Researcher: The target is a DUF4180 domain-containing protein from Enterobacterales: MSYAVQQIHDLCLVVFAEAGPMLKDENDVSLFIAPAFEHEAGMIALPVNRLDATFFQLRSGIAGAVLQKFINYRLRVALLGDITPWLAKSNALQDFVREANRGEQVWFLPSLAELEQRLSA

The starting antibody Fv, numbered sequentially along each chain, is: VH: QVQLQQPGAELVKPGASVKLSCKASGYTFTDYSIHWVKQRPGRGLEWIGRIDVEFDLIAYNEKFKSKATLQVDKPSSTAYMQLSSLTSEDSAVYYCARSDISGILSFDYWGQGTTLTVSS VL: QAVVTQESALTTSPGETVTLTCRSSTGAVTDGSDVNWVQEKPDHLFTGLIGGTSNRIPGVPARFSGSLIGDKAALTITGGQTEDEAIYFCALRLGKTSVFGGGTKLTVL

Co-folded model of the target and the binder:
Amino acid sequence: MSYAVQQIHDLCLVVFAEAGPMLKDENDVSLFIAPAFEHEAGMIALPVNRLDATFFQLRSGIAGAVLQKFINYRLRVALLGDITPWLAKSNALQDFVREANRGEQVWFLPSLAELEQRLSA
Amino acid sequence: QVQLQQPGAELVKPGASVKLSCKASGYTFTDYSIHWVKQRPGRGLEWIGRIDVEFDLIAYNEKFKSKATLQVDKPSSTAYMQLSSLTSEDSAVYYCARSDISGILSFDYWGQGTTLTVSS
Amino acid sequence: QAVVTQESALTTSPGETVTLTCRSSTGAVTDGSDVNWVQEKPDHLFTGLIGGTSNRIPGVPARFSGSLIGDKAALTITGGQTEDEAIYFCALRLGKTSVFGGGTKLTVL
């Protein structure tokens, strides 16, 4: 079992386990889209340790391609965990994360607890 | 030039199965979904289901879950719908139609329809 | 079990503006409903007009526009023409399924 399903208000959330196959690029997104589709989820929560390092290297284009696939499938995405080492190395990533967190589509949050608090407020 | 090509007609006997085809051209097949729609005279349009081509994600109208099976063949850019245990109620025109994955451009291009006649 | 309701018939004249509506039994129609408008002309000729509530499909004349009005979706034909005589269907996305309305027969006299 690689995920749990939660309901928070009227939002169905699929929470992926920290253990499991890596999401390396847009070709791997089906592993996360299929459970969300089955459960009619509006959001997935994905631990950052499931992301390949190239995701955080914005010049690779991987983040844009992966996140656009989730957006196309009408999924909001919460990326959970500590990304401080990556933020320390990249002003572009800092700007990207700041802008994403101001919106509704993609959030970078420290933990599931913070996500649950944000969705419950 | 986006096209969805369907055979014009199929004649089958009650109790049999039929596999209707929808050959796509003029676009990247895997970036879209294919929908199937039933039309009978005076009954409007009934949505049967959709298949998201890239990942084979399928959704069915509950009325058709035991009747229809959706498939794609990516190499040939062809979508298929199999209808089983045919009765006269299955006589209709069946369309395939395209939507982008996001759903913003749903039902933008349609096939010409296949007229299915179920007759003894 | 969702029902999508459209006017069964409307009559207009060349040059007039007409608005067709589309409502859902499950509640207000929103941007998340991904409203689509489709035209059926004689001999089963179906063409898409509007997707995503307001996005005109390439090649569709500018006189066709889609919007939300109150709790309904709307297709507006500004300056209707005789070739616009057709049946117009809306389709709504409800979860992972889609539901068509009953269709509006538009007569242009």
């Amino acid at each position: 079992m690689s995920y749990a399903v939660q309901q928070i208000h009227d939002l169905c959330l699929v929470v992926f386990a920290e253990a499991g196959p890596m999401l390396k690029d847009e070709n791997d997104v089906s592993l996360f889209i299929a459970p969300a589709f089955e459960h009619e989820a509006g959001m997935i929560a994905l631990p950052v340790n499931r992301l390949d390092a190239t995701f955080f290297q914005l010049r690779s284009g991987i983040a844009g391609a992966v996140l656009q696939k989730f957006i196309n499938y009408r999924l909001r995405v919460a990326l959970l965990g500590d990304i401080t080492p990556w933020l320390a190395k990249s002003n572009a990533l800092q700007d990207f994360v700041r802008e994403a967190n101001r919106g509704e589509q993609v959030w970078f949050l420290p933990s599931l607890a913070e996500l649950e608090q944000r969705l419950s407020a | 030039q986006v096209q969805l090509q369907q055979p014009g007609a199929e004649l089958v006997k009650p109790g049999a199965s039929v596999k209707l085809s929808c050959k796509a051209s003029g676009y990247t097949f895997t970036d879209y979904s294919i929908h199937w729609v039933k039309q009978r005279p005076g009954r409007g349009l009934e949505w049967i289901g959709r298949i998201d081509v890239e990942f084979d994600l399928i959704a069915y109208n509950e009325k058709f879950k035991s009747k229809a099976t959706l498939q794609v063949d990516k190499p040939s850019s062809t979508a298929y719908m199999q209808l089983s245990s045919l009765t006269s109620e299955d006589s209709a025109v069946y369309y395939c139609a395209r939507s982008d994955i996001s759903g913003i451009l749903s039902f933008d291009y349609w096939g010409q329809g296949t007229t299915l006649t179920v007759s003894s | 079990q969702a029902v999508v309701t459209q006017e069964s018939a409307l009559t207009t004249s060349p040059g007039e503006t007409v608005t067709l509506t589309c409502r859902s039994s499950t509640g207000a129609v929103t941007d998340g409903s991904d409203v689509n408008w489709v035209q059926e002309k004689p001999d089963h000729l179906f063409t898409g007009l509007i997707g995503g509530t307001s996005n005109r499909i390439p090649g569709v004349p500018a006189r066709f526009s889609g919007s939300l009005i109150g709790d309904k979706a709307a297709l507006t034909i500004t300056g209707g023409q005789t070739e616009d005589e057709a049946i117009y269907f809306c389709a709504l996305r409800l979860g992972k399924t889609s539901v068509f309305g009953g269709g509006t027969k538009l007569t242009v006299l």

Modeller: Every structure and outcome here is computed, and none has been measured.

Researcher: What does VH D52V+E54D do?

Modeller: It underperforms badly in silico, so the starting design remains the incumbent. In CDR-H2, Asp52 rests against target Tyr73 and Glu54 forms a salt bridge with target Lys69. Valine removes one charge, and the shorter aspartate may not reach the lysine. The candidate has no reliable pose, and either swap could be responsible.

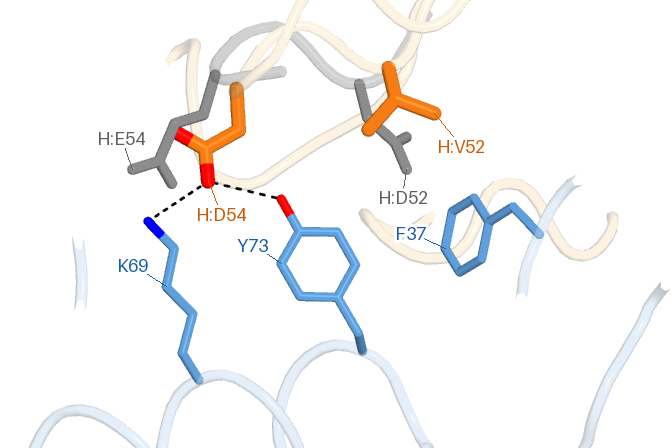
VH D52V+E54D with target Phe37, Lys69 and Tyr73; old side chains are gray, new ones orange and target residues blue. These views use one predicted model apiece and draw its polar contacts as dashes; the text goes by what most predictions agree on, which may be fewer bonds.

Researcher: How about VH D56L+I101V+I104E?

Modeller: The modelled interaction gets stronger, and this becomes the incumbent. In CDR-H3, Val101 lies against target Asn72 and Tyr73 just as the larger isoleucine does. VH positions 56 and 104 make no lasting target contact before or after. The contacts don't explain the gain, and no single swap can take the credit.

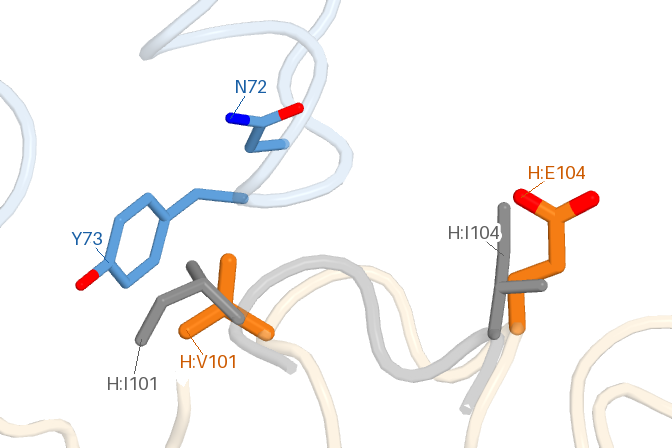
VH I101V and I104E with target Asn72 and Tyr73.

Researcher: And VH V101A with VL R93Y?

Modeller: That pair is computed to be unfavorable, and is dropped. VH Ala101 still touches target Tyr73 but no longer reaches Asn72. VL Tyr93 removes the like-charge pairing of Arg93 with target Arg74, but also its packing there. VH Ser102 and Leu105 pick up packing, yet Ser102 loses its backbone hydrogen bond to target Asn72, and VH Phe55 and Leu57 lose touch with target Val29 and Tyr73, respectively. Alanine may be too small, though the VL swap could also contribute.

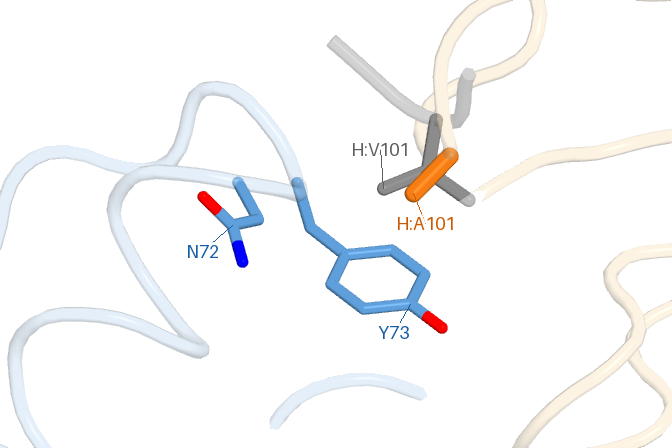
VH V101A with target Asn72 and Tyr73.

Researcher: What happens with VH V101W and VL S33Q?

Modeller: They are expected to reduce affinity sharply, so neither is kept. No dependable pose emerges. VL Ser33 has no steady target contact to lose, whereas VH Val101 sits directly against target Asn72 and Tyr73. Crowding by the bulky tryptophan is plausible, but the pair doesn't isolate it.

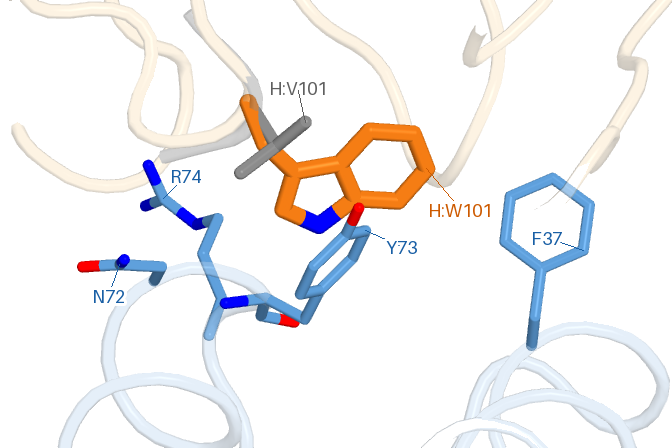
VH V101W with target Phe37, Asn72, Tyr73 and Arg74.

Researcher: How does VH I58F+G103Y with VL D34V fare?

Modeller: It underperforms the incumbent in silico and is set aside. In CDR-L1, valine cannot replace Asp34's salt bridge to target Arg74. VH Phe58 only grazes target Phe37, as isoleucine does, and VH Tyr103, like the glycine, finds no steady partner. VH Asp52 also loses its packing on target Tyr73. A new salt bridge from VL Lys96 to target Glu38 apparently doesn't compensate.

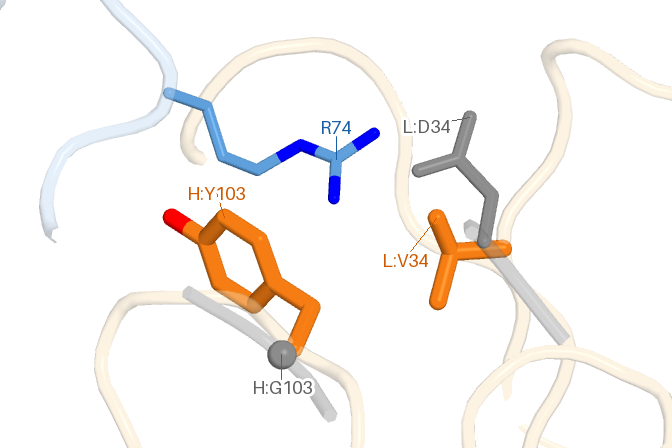
VL D34V and VH G103Y with target Arg74.

Researcher: What about VH L57V alone?

Modeller: The modelled interaction gets much weaker, and leucine stays. From CDR-H2, Leu57 covers target Ala34, Phe37 and Tyr73, a largely hydrophobic helical surface. With valine, the complex cannot be placed with confidence. Valine is also hydrophobic, but it is shorter and branches next to the backbone, so reach and shape probably matter here.

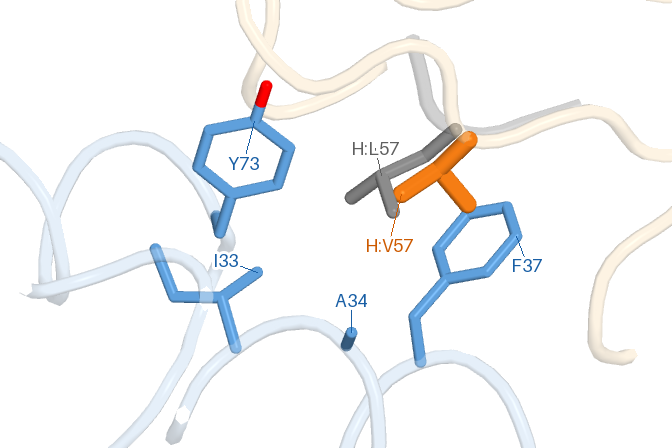
VH L57V, laid onto the earlier design's pose, with target Ile33, Ala34, Phe37 and Tyr73.

Researcher: And VH E54I with VL R93S?

Modeller: This candidate is computed to be strongly unfavorable, and the incumbent stands. Isoleucine cannot make VH Glu54's salt bridge to target Lys69. Serine removes VL Arg93's positive charge beside target Arg74, along with the bulk that packs there. The pose is too uncertain to show new contacts. Both candidates that replace Glu54 fare poorly, which suggests its bridge matters, although each carries another swap.

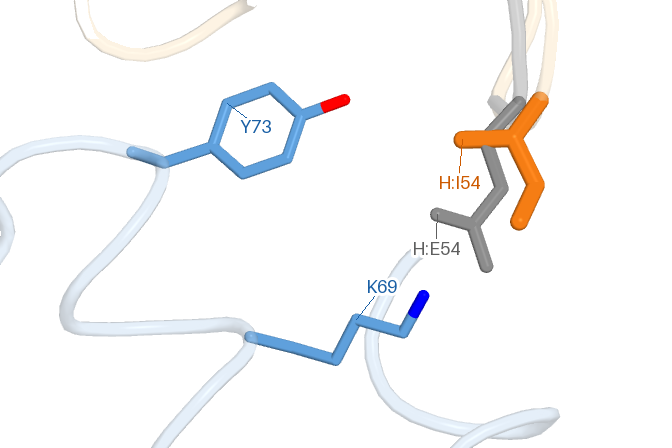
VH E54I with target Lys69 and Tyr73.

Researcher: What does VH S102Q give?

Modeller: A large drop in predicted affinity, so serine is retained. Ser102 nestles against target Asn72, and their backbones share a hydrogen bond. Gln102 still touches Asn72 and hydrogen-bonds to it and to target Arg74, but the backbone-to-backbone bond is gone, as is VH Val101's packing on Asn72. The longer side chain may disturb the close seating of CDR-H3.

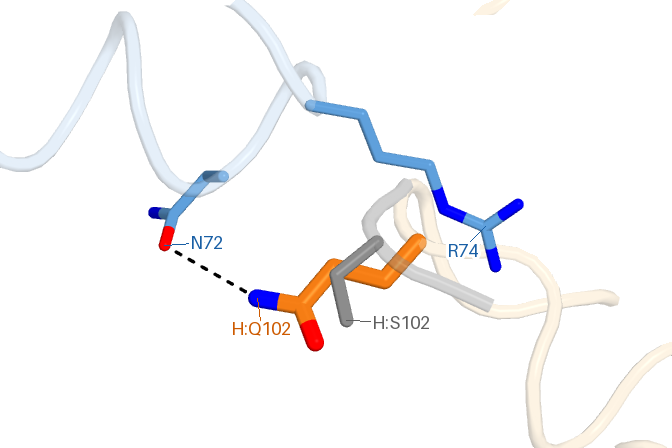
VH S102Q with target Asn72 and Arg74.

Researcher: How about VL S33H?

Modeller: The modelled interaction is essentially unchanged, and the swap isn't adopted. Neither serine nor histidine at this CDR-L1 position holds a contact with the target, which fits the neutral result.

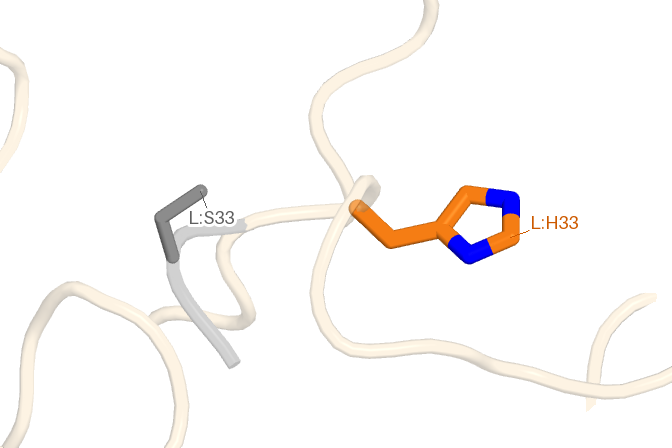
VL S33H, with the old binder laid onto the new pose and no target residue close enough to draw.

Researcher: And VH G103L?

Modeller: It is expected to reduce affinity, so glycine stays. Gly103 has no steady target contact, and leucine merely brushes target Arg74. VH Ser102 gains packing on Arg74 and VL Lys96 gains a salt bridge to target Glu38, so the contacts don't account for the decline. With the earlier tyrosine candidate also underperforming, CDR-H3 may need glycine's small size or backbone freedom here.

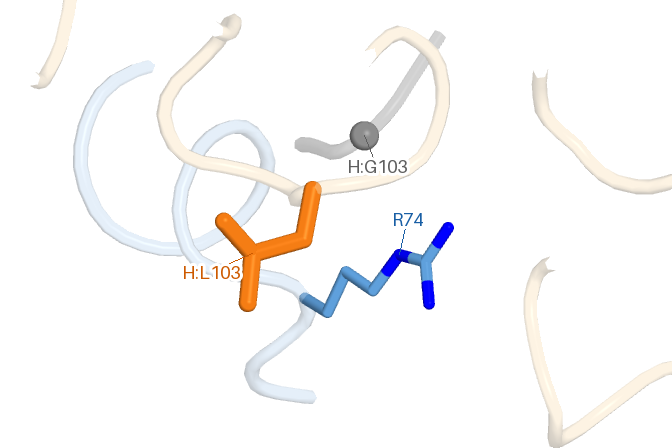
VH G103L with target Arg74.

Researcher: What comes of VH S99G?

Modeller: It outperforms the incumbent in silico and takes its place. Position 99, at the base of CDR-H3, has no steady target contact with either residue. Further along the loop, though, Ser102 now packs against target Arg74, and Glu104, carried over from an earlier candidate, forms a salt bridge with it. Glycine may let the loop settle so that this acid reaches the arginine.

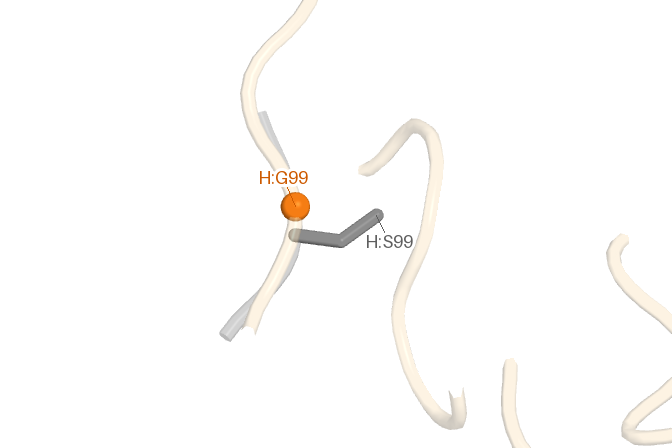
VH S99G, with no target residue close enough to draw.

Researcher: How does VH L57I+I58V with VL G95E do?

Modeller: Predicted affinity falls steeply, and all of these swaps are discarded. There is no trustworthy pose. VH Leu57 packs against target Ala34, Phe37 and Tyr73, while VH Ile58 only skims Phe37 and VL Gly95 skims target Glu40. Isoleucine branches near the backbone like valine, so it may share that shape problem at VH position 57. Putting VL Glu95 near target Glu40 could also cause repulsion, and the causes can't be separated.

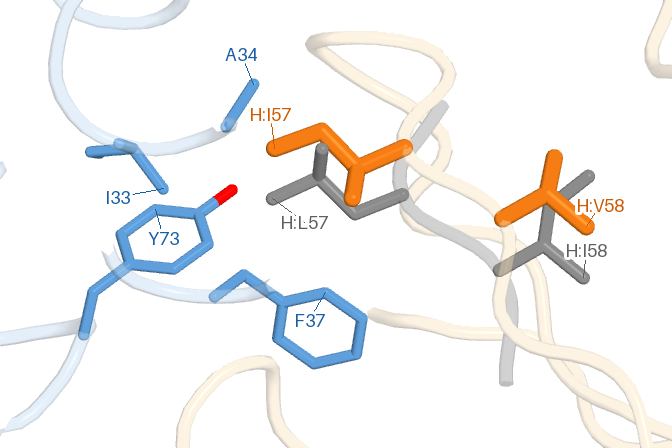
VH L57I+I58V with target Ile33, Ala34, Phe37 and Tyr73.

Researcher: What about VH S102R?

Modeller: The modelled interaction weakens, and serine stays. Arg102 keeps serine's packing on target Arg74, touches target Asn72, and hydrogen-bonds to Arg74 and the backbone of target Ile71. VL Lys96 also gains a bond to the backbone of target Phe37. However, the new positive charge sits beside Arg74, and VH Asp52 loses its hydrogen bond to target Tyr73. Repulsion may contribute, but neutral glutamine also underperforms, so size is the likelier common problem.

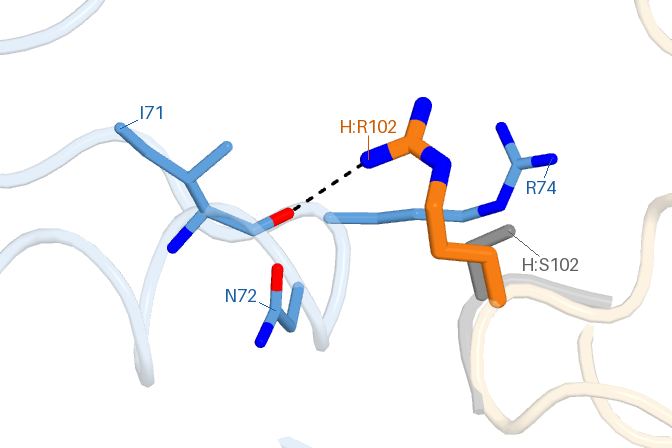
VH S102R with target Ile71, Asn72 and Arg74.

Researcher: And VH S33V together with VL S33H?

Modeller: The pair is computed to be favorable, and both swaps enter the incumbent. Neither position makes steady target contact, before or after. VH Arg50 now lies against target Phe37, while VH Leu57 gives up its contact with target Tyr73. VL S33H alone is neutral on an earlier incumbent, which points tentatively to the CDR-H1 valine, perhaps acting by repositioning neighboring side chains.

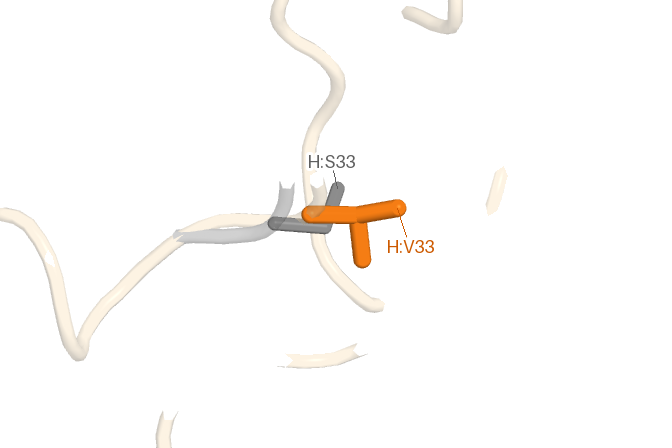
VH S33V, with no target residue close enough to draw.

Researcher: What does VL D34N+G95D+K96S do?

Modeller: It underperforms by a wide margin in silico and is not kept. No convincing pose is found. Asparagine lacks the charge for VL Asp34's salt bridge to target Arg74. Serine is probably too short to replace CDR-L3 Lys96, which lies along target Phe37 and Glu40 and hydrogen-bonds to the backbone of target Glu38. VL Asp95 adds an acid where glycine grazes Glu40. Any of these could hurt.

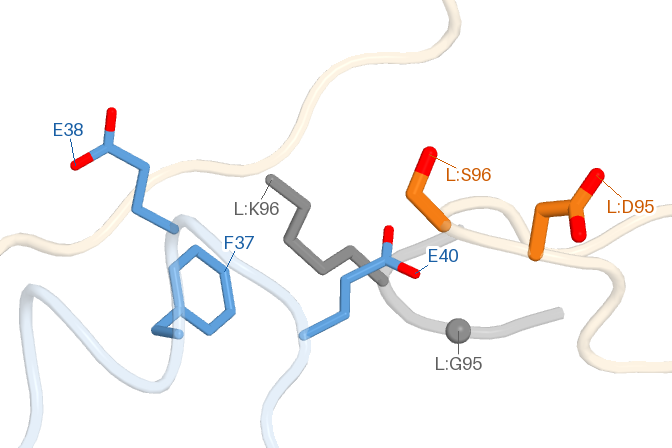
VL G95D and K96S, laid onto the earlier design's pose, with target Phe37, Glu38 and Glu40.

Researcher: How about VL A28P?

Modeller: Predicted affinity stays about level, and the incumbent holds. This CDR-L1 position has no steady target contact as alanine or proline. Elsewhere, VH Ser102 gains a hydrogen bond to target Arg74 while VH Glu104 loses its salt bridge to it, changes that may offset each other.

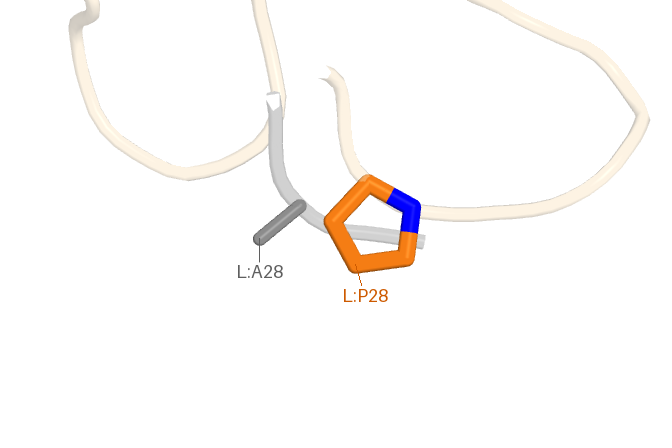
VL A28P, with no target residue close enough to draw.

Researcher: Which design comes out best overall?

Modeller: The one carrying VH S33V+D56L+S99G+I101V+I104E and VL S33H. It far outperforms the starting design in silico, with a confidently predicted interface. Its sequence is: VH: QVQLQQPGAELVKPGASVKLSCKASGYTFTDYVIHWVKQRPGRGLEWIGRIDVEFLLIAYNEKFKSKATLQVDKPSSTAYMQLSSLTSEDSAVYYCARGDVSGELSFDYWGQGTTLTVSS VL: QAVVTQESALTTSPGETVTLTCRSSTGAVTDGHDVNWVQEKPDHLFTGLIGGTSNRIPGVPARFSGSLIGDKAALTITGGQTEDEAIYFCALRLGKTSVFGGGTKLTVL

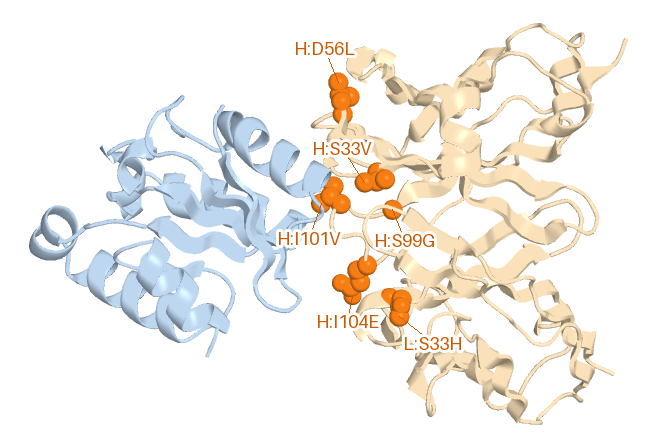
The whole final complex, with the target pale blue, the binder pale orange and side chains that differ from the start as orange spheres.

Researcher: So what does this target want from a binder?

Modeller: The predictions favor well-fitted hydrophobic side chains on its helical surface. VH Phe55 covers target Val29, Ser30, Ile33 and Tyr73. VH position 57 prefers leucine against target Ala34 and Phe37, with VH Arg50 also resting on Phe37. VH position 101 suits valine or isoleucine against target Asn72 and Tyr73.

Around that patch, they favor acids facing the target's positive charges: VH Glu54 for Lys69, and VH Glu104 and VL Asp34 for Arg74. VH Asp52 hydrogen-bonds to target Tyr73, and the long VL Lys96 reaches target Phe37, Glu38 and Glu40. CDR-H3 does best with small residues at Gly99, Ser102 and Gly103, which may help Ser102 pair its backbone with target Asn72.

The predictions argue against shortening VH Leu57 or enlarging VH Ser102 or Gly103. On weaker evidence from combined swaps, they also disfavor alanine or tryptophan at VH position 101, removing the contacting acids or VL Lys96, and placing acids near target Glu40. VL Arg93 sits beside target Arg74 despite their like charges, yet neither candidate replacing it improves. The computed gains come largely with swaps at positions that initially make no target contact, so these supporting positions deserve attention while the main contacts are preserved.